A minibinder against subunit IIA of a lactose/cellobiose transporter

Let us begin with a phenylalanine. It sits on a helix near the target's N-terminus, offering a broad aromatic ring among leucines and isoleucines, with histidines and acidic residues nearby. The target is subunit IIA of a PTS lactose/cellobiose transporter from Lactobacillaceae, and our binder is a helical protein of 63 residues.

Here is the target sequence: MDNADLEKQFNLISLAGTAKSLAYDAINKAADGDYDGAKEDLKQSDEILGKTHDIQVGDIQDLVNGDDSKKINLIDVHAQDHLMSAIEVRNLSEIIINMYQKLRSENKHE

And here is the starting binder: MSEKERALYERLMKAYEEKAAENGEPLTKRMEALIEELTKLLVDLGIEVSDEEVAEKIDILMS

Predicted complex (target, then binder):
Amino acid sequence: MDNADLEKQFNLISLAGTAKSLAYDAINKAADGDYDGAKEDLKQSDEILGKTHDIQVGDIQDLVNGDDSKKINLIDVHAQDHLMSAIEVRNLSEIIINMYQKLRSENKHE
Amino acid sequence: MSEKERALYERLMKAYEEKAAENGEPLTKRMEALIEELTKLLVDLGIEVSDEEVAEKIDILMS
């Protein structure tokens, strides 16, 4: 692992944290009735996760090609854990937002 | 562990211990192993880190 690889892994961990924060923020916006803001936050979260996922697919291809300079270390494992956690939080936040919309439309009076 | 590695490890561990205490979180063997790995990588690569960079790396690892 060289310096560029180490910086990449820390960037992946940081981006995963940002995507997770956006998903939590989306839930808070939905709780306040701001469903447009919640959906915008989820869109930004998805864009970040898409970028990190594409980077990880490229790394897997390099390992399959038998490049002996591509060793997996604990920092790599930690970055993957954070990425998977962020994906799950993002998916759960979408479900929670939809529950807010559904419950409120069922209770709505005029 | 070298003298350089021990010195850097102690700086990283101190930052981790302070942040964990602030958050009311226990210290974990997983984080200790991550900090040891990071220490070895930084020394092997010849990367010097400021106290601000140490704190930032710990914050990211814990995020």

All the structures and binding effects we will discuss are computed, not measured, and they may be mistaken.

That phenylalanine is the target's F10, and the binder surrounds it with L38 from helix 2 and K57, I60 and L61 from helix 3. Helix 2 also reaches the target's N-terminus and the stretch from L74 to D81. Each trial modifies the best design so far, which we call the parent.

The first trial is L38->M, and for binding to the target it is predicted to be severely detrimental. In the parent, this helix 2 leucine packs against the target's L6 and F10; with methionine, the binder cannot be placed reliably. Methionine is hydrophobic too, but it is longer and more flexible, so the shape of the side chain may matter here.

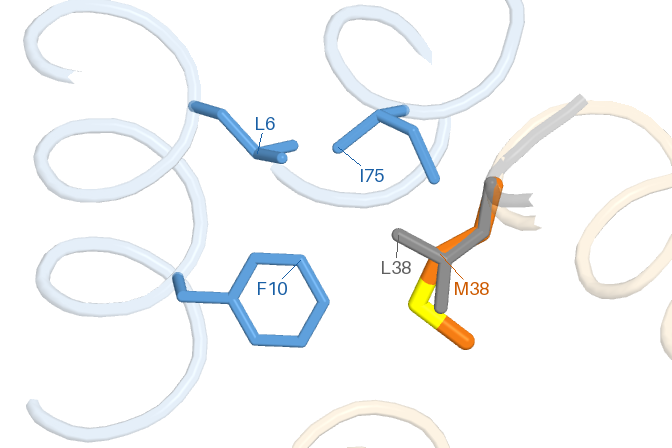
L38->M beside the target's L6, F10 and I75, with the old side chain gray, the new one orange and target residues blue. Throughout, dashed lines are the polar contacts of just the one model drawn; the discussion ignores those that don't recur across predictions.

Upon L61->Y, the complex is predicted to form far less readily. The helix 3 leucine rests on the target's F10 while its backbone hydrogen-bonds to H78. Tyrosine yields no trustworthy arrangement to inspect, but its large, rigid ring plausibly fits poorly in the leucine's space.

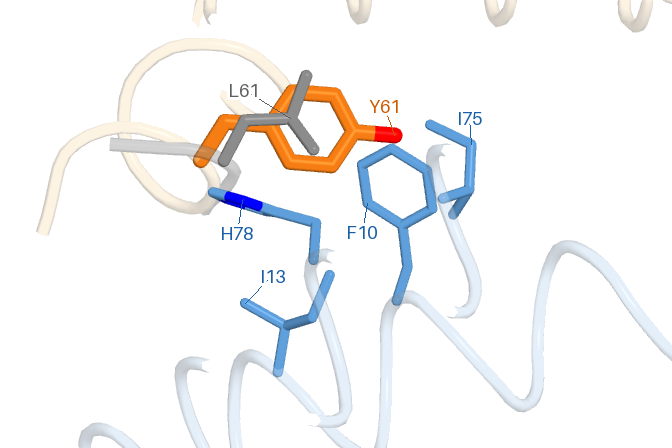
L61->Y laid onto the parent's pose, near the target's F10, I13, I75 and H78.

Next we examine L61->S, and the computed result is a heavy loss relative to the parent. Again the docking is uncertain. Serine could in principle keep the backbone bond to the target's H78, but it offers little to cover F10. With both a larger and a smaller replacement faring badly, I infer that this spot favors a medium-sized hydrophobic group.

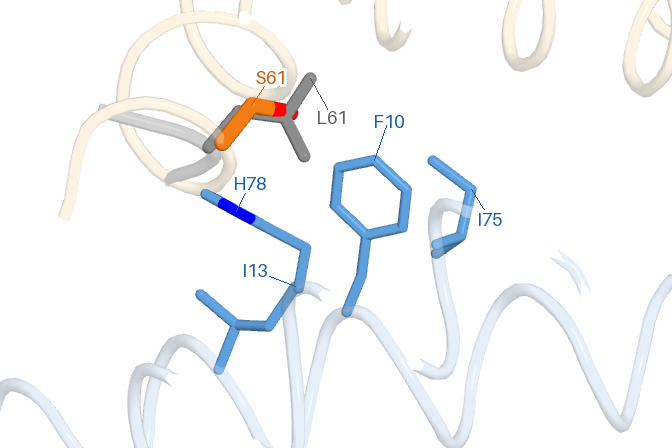
L61->S superimposed on the parent's pose, with the target's F10, I13, I75 and H78.

With A33->L/L38->M/L41->Q in place, the target is predicted to be engaged much worse than by the parent. All three lie on helix 2, where A33 grazes the target's L74, L38 meets L6 and F10, and L41 lies against M1. No convincing complex emerges. Since L38->M is damaging alone, we learn little about its companions.

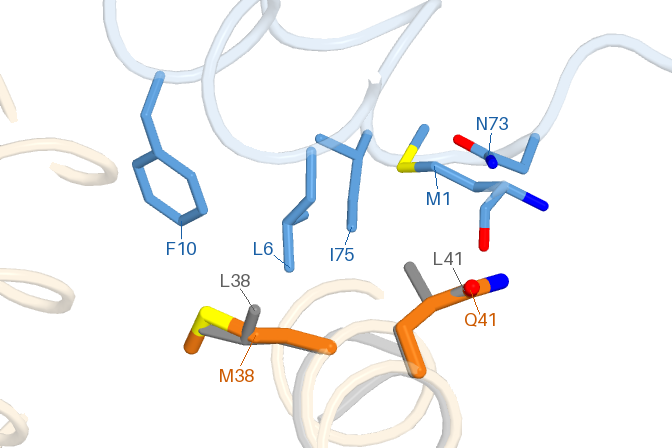
L41->Q and L38->M among the target's M1, L6, F10, N73 and I75.

The S63->H variant, modelled with the target, appears to be a far weaker binder. S63 is the binder's last residue, and its backbone hydrogen-bonds to the target's H82. The variant has no dependable placement. Histidine has the same backbone to offer, so the known contact does not explain the loss.

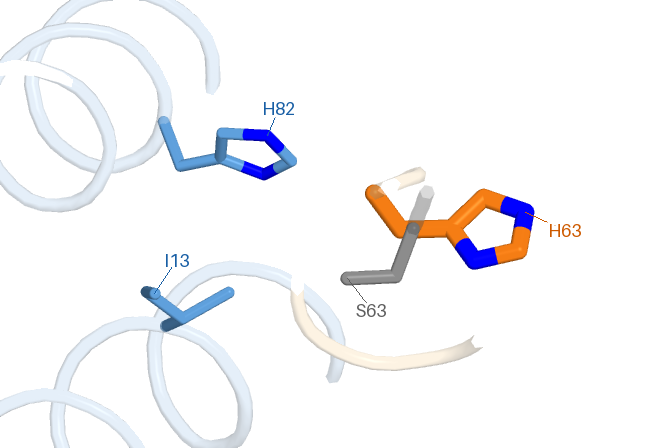
S63->H overlaid on the parent's pose, beside the target's I13 and H82.

Carrying E37->L/I47->L/L61->I, the binder is greatly impaired in predicted binding. In the parent, E37 on helix 2 leans on the target's L74, I47 in the following loop on N3, and L61 on F10. Two of these swaps merely exchange isomers, while the other removes a charge. The binding mode becomes uncertain, and we cannot apportion the blame.

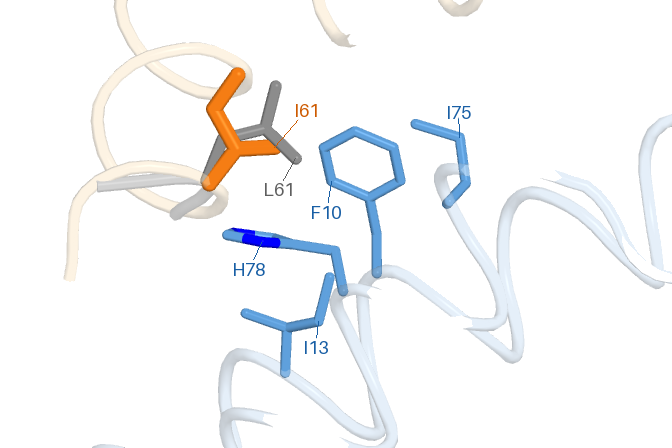
L61->I placed on the parent's pose, facing the target's F10, I13, I75 and H78.

For predicted binding, E37->V is strongly detrimental, and it leaves no credible model of the complex. You might expect valine to suit the target's L74. But glutamate can lay its methylene groups against a leucine while keeping its charge in water. Valine has less reach and is less comfortable in a helix, and either could contribute.

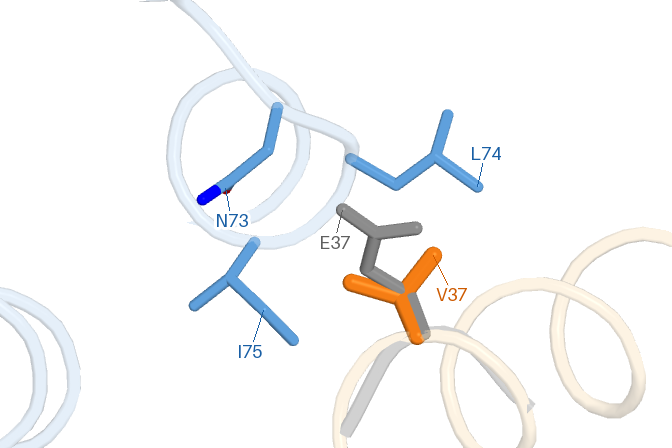
E37->V laid over the parent's pose, near the target's N73, L74 and I75.

Upon L45->A, the complex is expected to form more readily. The leucine, at the end of helix 2, packs on the target's D2, whereas alanine only brushes M1. Elsewhere, the binder's L42 gains contact with L6, and its I60 loses contact with S14. Perhaps removing the leucine lets the helix settle against L6. This variant becomes the parent.

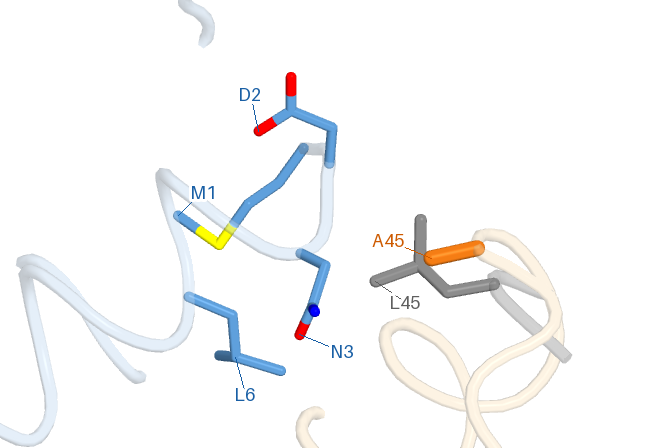
L45->A alongside the target's M1, D2, N3 and L6.

When we examine L34->A, the result is a steep predicted loss against our new parent. L34, on helix 2, nestles against the target's L74, I75 and H78. Alanine is too short to span that patch, which probably explains why the binder no longer finds a well-defined position.

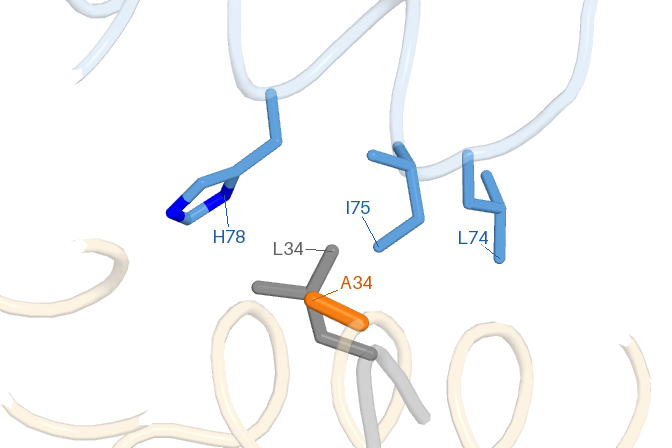
L34->A opposite the target's L74, I75 and H78.

With L41->Y/I47->E/K57->L in place, modelled engagement of the target is far worse. In this parent, L41 contacts the target's M1 and I75, I47 contacts N3, and K57 both lies on F10 and forms a salt bridge with E7. The variant cannot be docked with confidence. Removing that lysine and adding an acid near an acidic stretch looks unfavorable, although no single mutation is isolated.

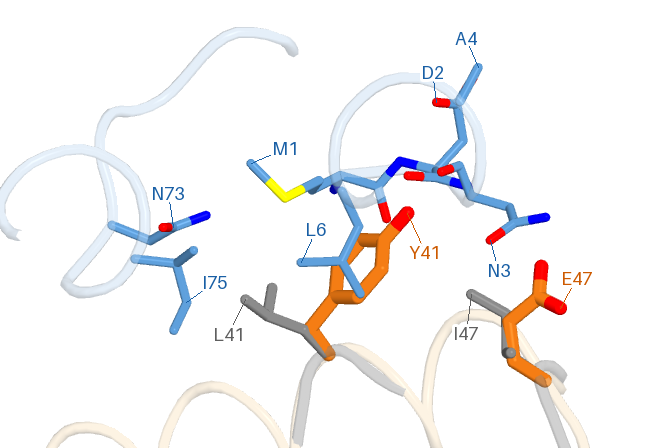
L41->Y and I47->E on the parent's pose, with target residues including M1, D2, N3, L6 and I75.

Modelled in the complex, the L42->Y variant seems a stronger binder. Tyrosine keeps this helix 2 position against the target's L6, and the binder's neighboring L41 now reaches L6 as well. The broad ring may help enclose that hydrophobic side chain. We carry Y42 forward together with A45.

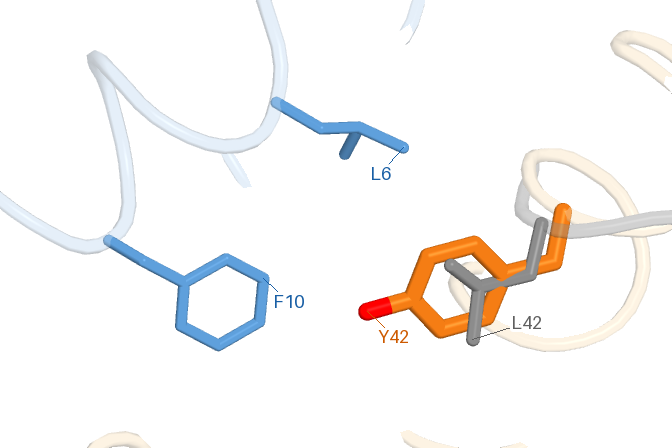
L42->Y next to the target's L6 and F10.

Carrying L41->Y, the binder is predicted to be impaired relative to this parent. Leucine here touches the target's M1, L6 and N73. Tyrosine keeps M1 and L6, gives up N73, adds D2 and N3, and hydrogen-bonds to the backbone of N3. The binder's E37 also gains a hydrogen bond to the backbone of I75, and its I60 regains S14. These contacts do not explain the decline, and they remind us that a busier interface need not be a better one.

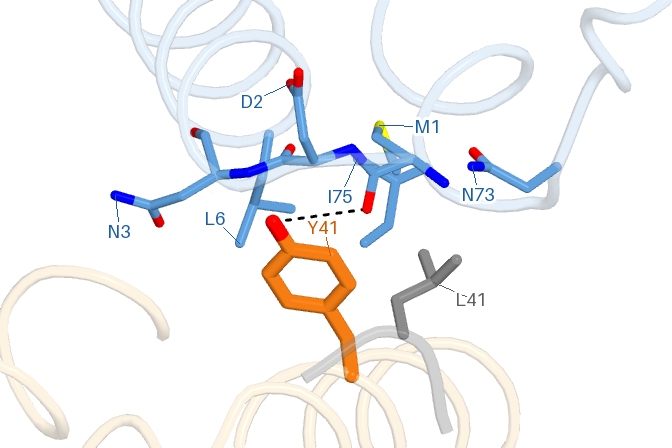
L41->Y amid the target's M1, D2, N3, L6, N73 and I75.

For binding to the target, L38->F is computed to be highly detrimental. Leucine bridges the target's L6 and F10, while phenylalanine retains F10 and loses L6. Taken with the methionine result, this suggests that position 38 needs leucine's compact, branched shape, and that hydrophobicity alone is insufficient.

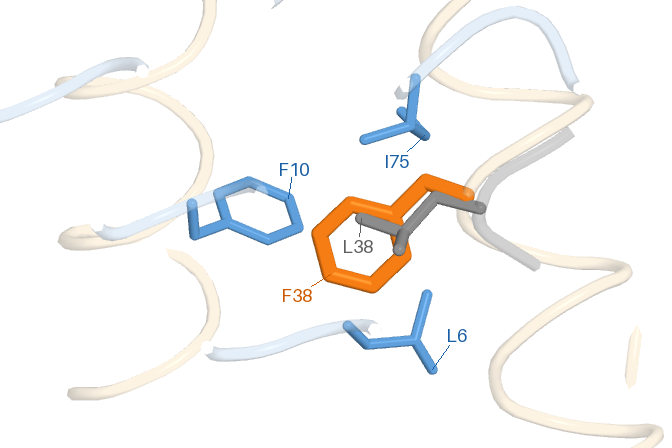
L38->F with the target's L6, F10 and I75.

Upon L38->E/Y42->L/L61->E, the complex is expected to form much less readily, and its geometry is unresolved. We have undone the favorable tyrosine at the target's L6 and put carboxylates in place of both leucines that touch F10. Burying charges against that ring is probably costly, but the three effects cannot be separated.

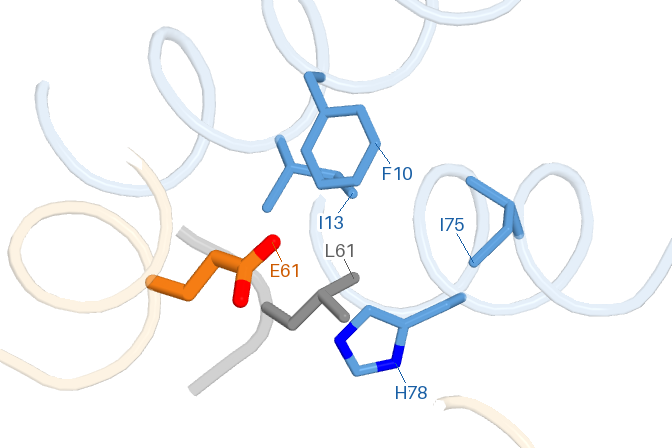
L61->E mapped onto the parent's pose, near the target's F10, I13, I75 and H78.

We turn to A45->I, where the predicted result is rough parity with the parent. Alanine scarcely reaches the target's M1, and isoleucine packs on D2 and N3. Hydrophobic contact with such polar residues may be worth little. Notice, though, that bulk is tolerated, so the earlier gain from alanine need not mean that smaller is better. The parent keeps A45.

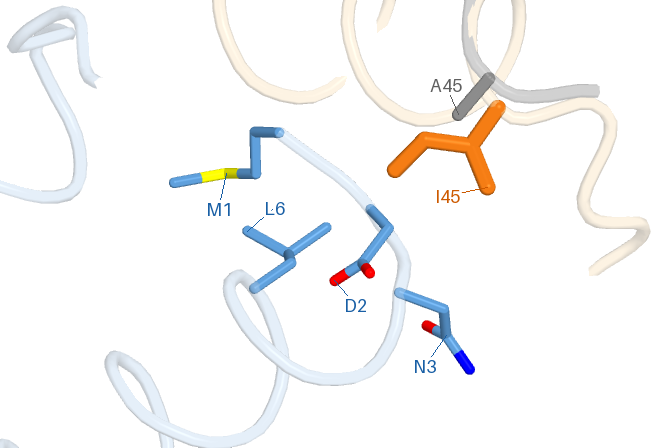
A45->I beside the target's M1, D2, N3 and L6.

With R30->L in place, the target is predicted to be engaged far worse. This helix 2 arginine hydrogen-bonds to the target's H78 and forms a salt bridge with D81. Leucine makes no lasting contact, and the binder's E37 also loses its packing on N73. This polar end of the site appears to need arginine's reach and positive charge.

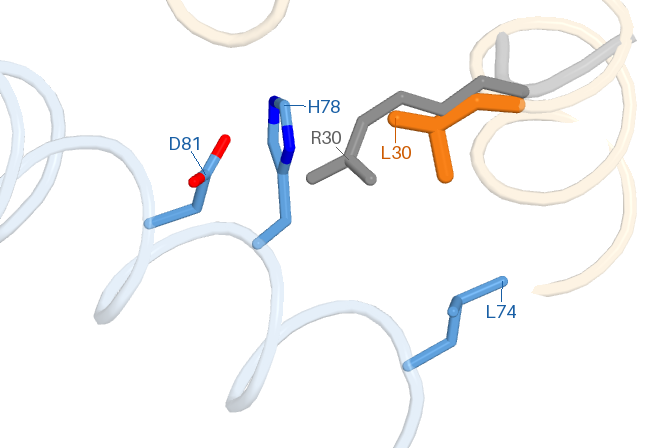
R30->L near the target's L74, H78 and D81.

The A45->I/I47->R/S63->Q variant emerges from modelling as a stronger binder. Where alanine hardly met the target's M1, I45 packs on D2, N3 and L6. R47 keeps the loop's packing on N3 and adds a hydrogen bond to it, along with a salt bridge to E7. Q63 preserves the backbone bond to H82. Because A45->I alone is neutral, the arginine's polar contacts are a tempting explanation, but nothing tests them separately. All three mutations pass into the new parent.

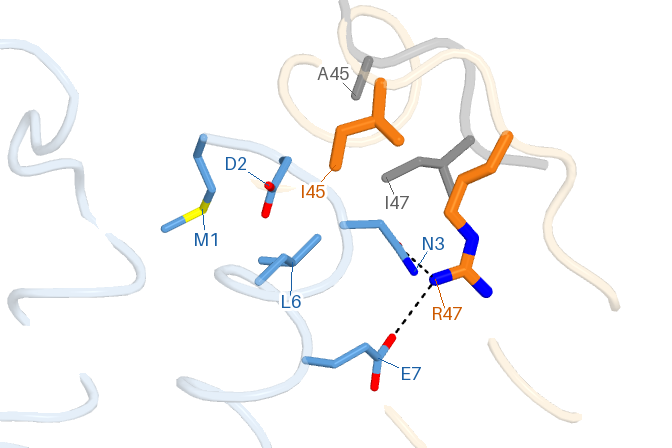
I47->R and A45->I facing the target's M1, D2, N3, L6 and E7.

Carrying E37->I/E53->W/L61->D, the binder is badly impaired in predicted binding. In the parent, E37 packs on the target's N73 and L74, E53 on helix 3 sits near the like-charged E7, and L61 covers F10. The variant gives no reliable complex. Any relief of repulsion at position 53 may be swamped by changes at 37 and 61, both already shown to be sensitive.

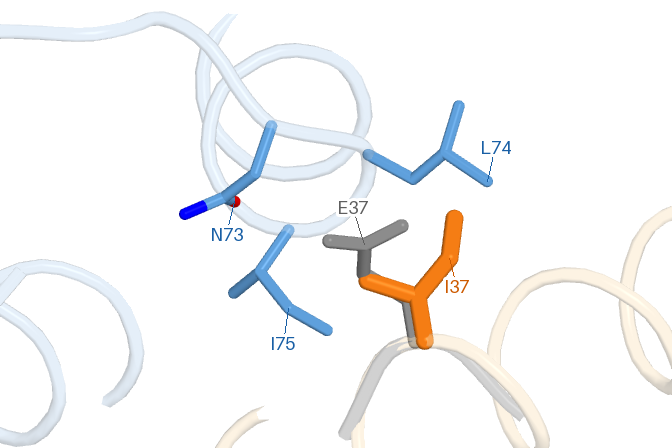
E37->I set onto the parent's pose, with the target's N73, L74 and I75.

The best design overall is therefore the starting binder with L42->Y/L45->I/I47->R/S63->Q. It is predicted to bind far better than the start, and its interface is modelled with confidence.

Here is its sequence: MSEKERALYERLMKAYEEKAAENGEPLTKRMEALIEELTKLYVDIGREVSDEEVAEKIDILMQ

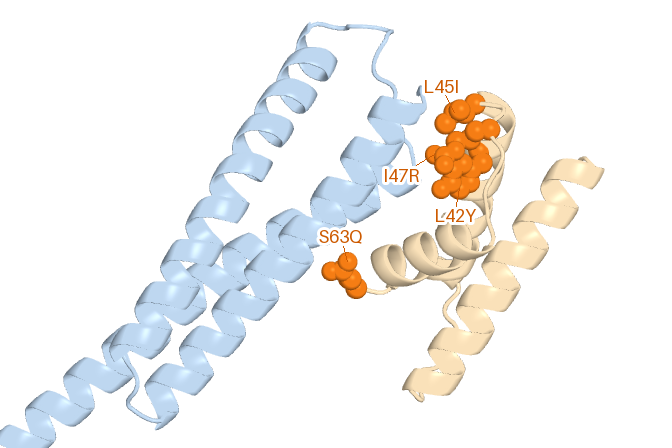
The final complex, with the target pale blue, the binder pale orange and the side chains that differ from the start as orange spheres.

So what does this target want from a binder? The predictions favor a closely fitted hydrophobic center: L34 against the target's L74, I75 and H78, L38 across L6 and F10, and L61 on F10, supported by I60. They also favor covering L6 with leucine at binder position 41 and tyrosine at 42. Position 45 is more forgiving, accepting alanine or isoleucine.

Around that center, the predictions favor long polar side chains. The clearest cases are the binder's R30, paired with the target's H78 and D81, and its E37, lying along N73 and L74. The best design also presents R47 and K57 to E7 and ends in Q63, with its backbone bonded to H82, though those residues are never tested singly.

What the predictions disfavor is resizing or reshaping the central leucines, probably placing acids against F10, and replacing R30 or E37 with short hydrophobic side chains. Tyrosine at 41 and histidine at 63 are also best avoided. The modelled gains come from keeping the center intact and adjusting its edges, chiefly where the binder meets the target's N-terminus.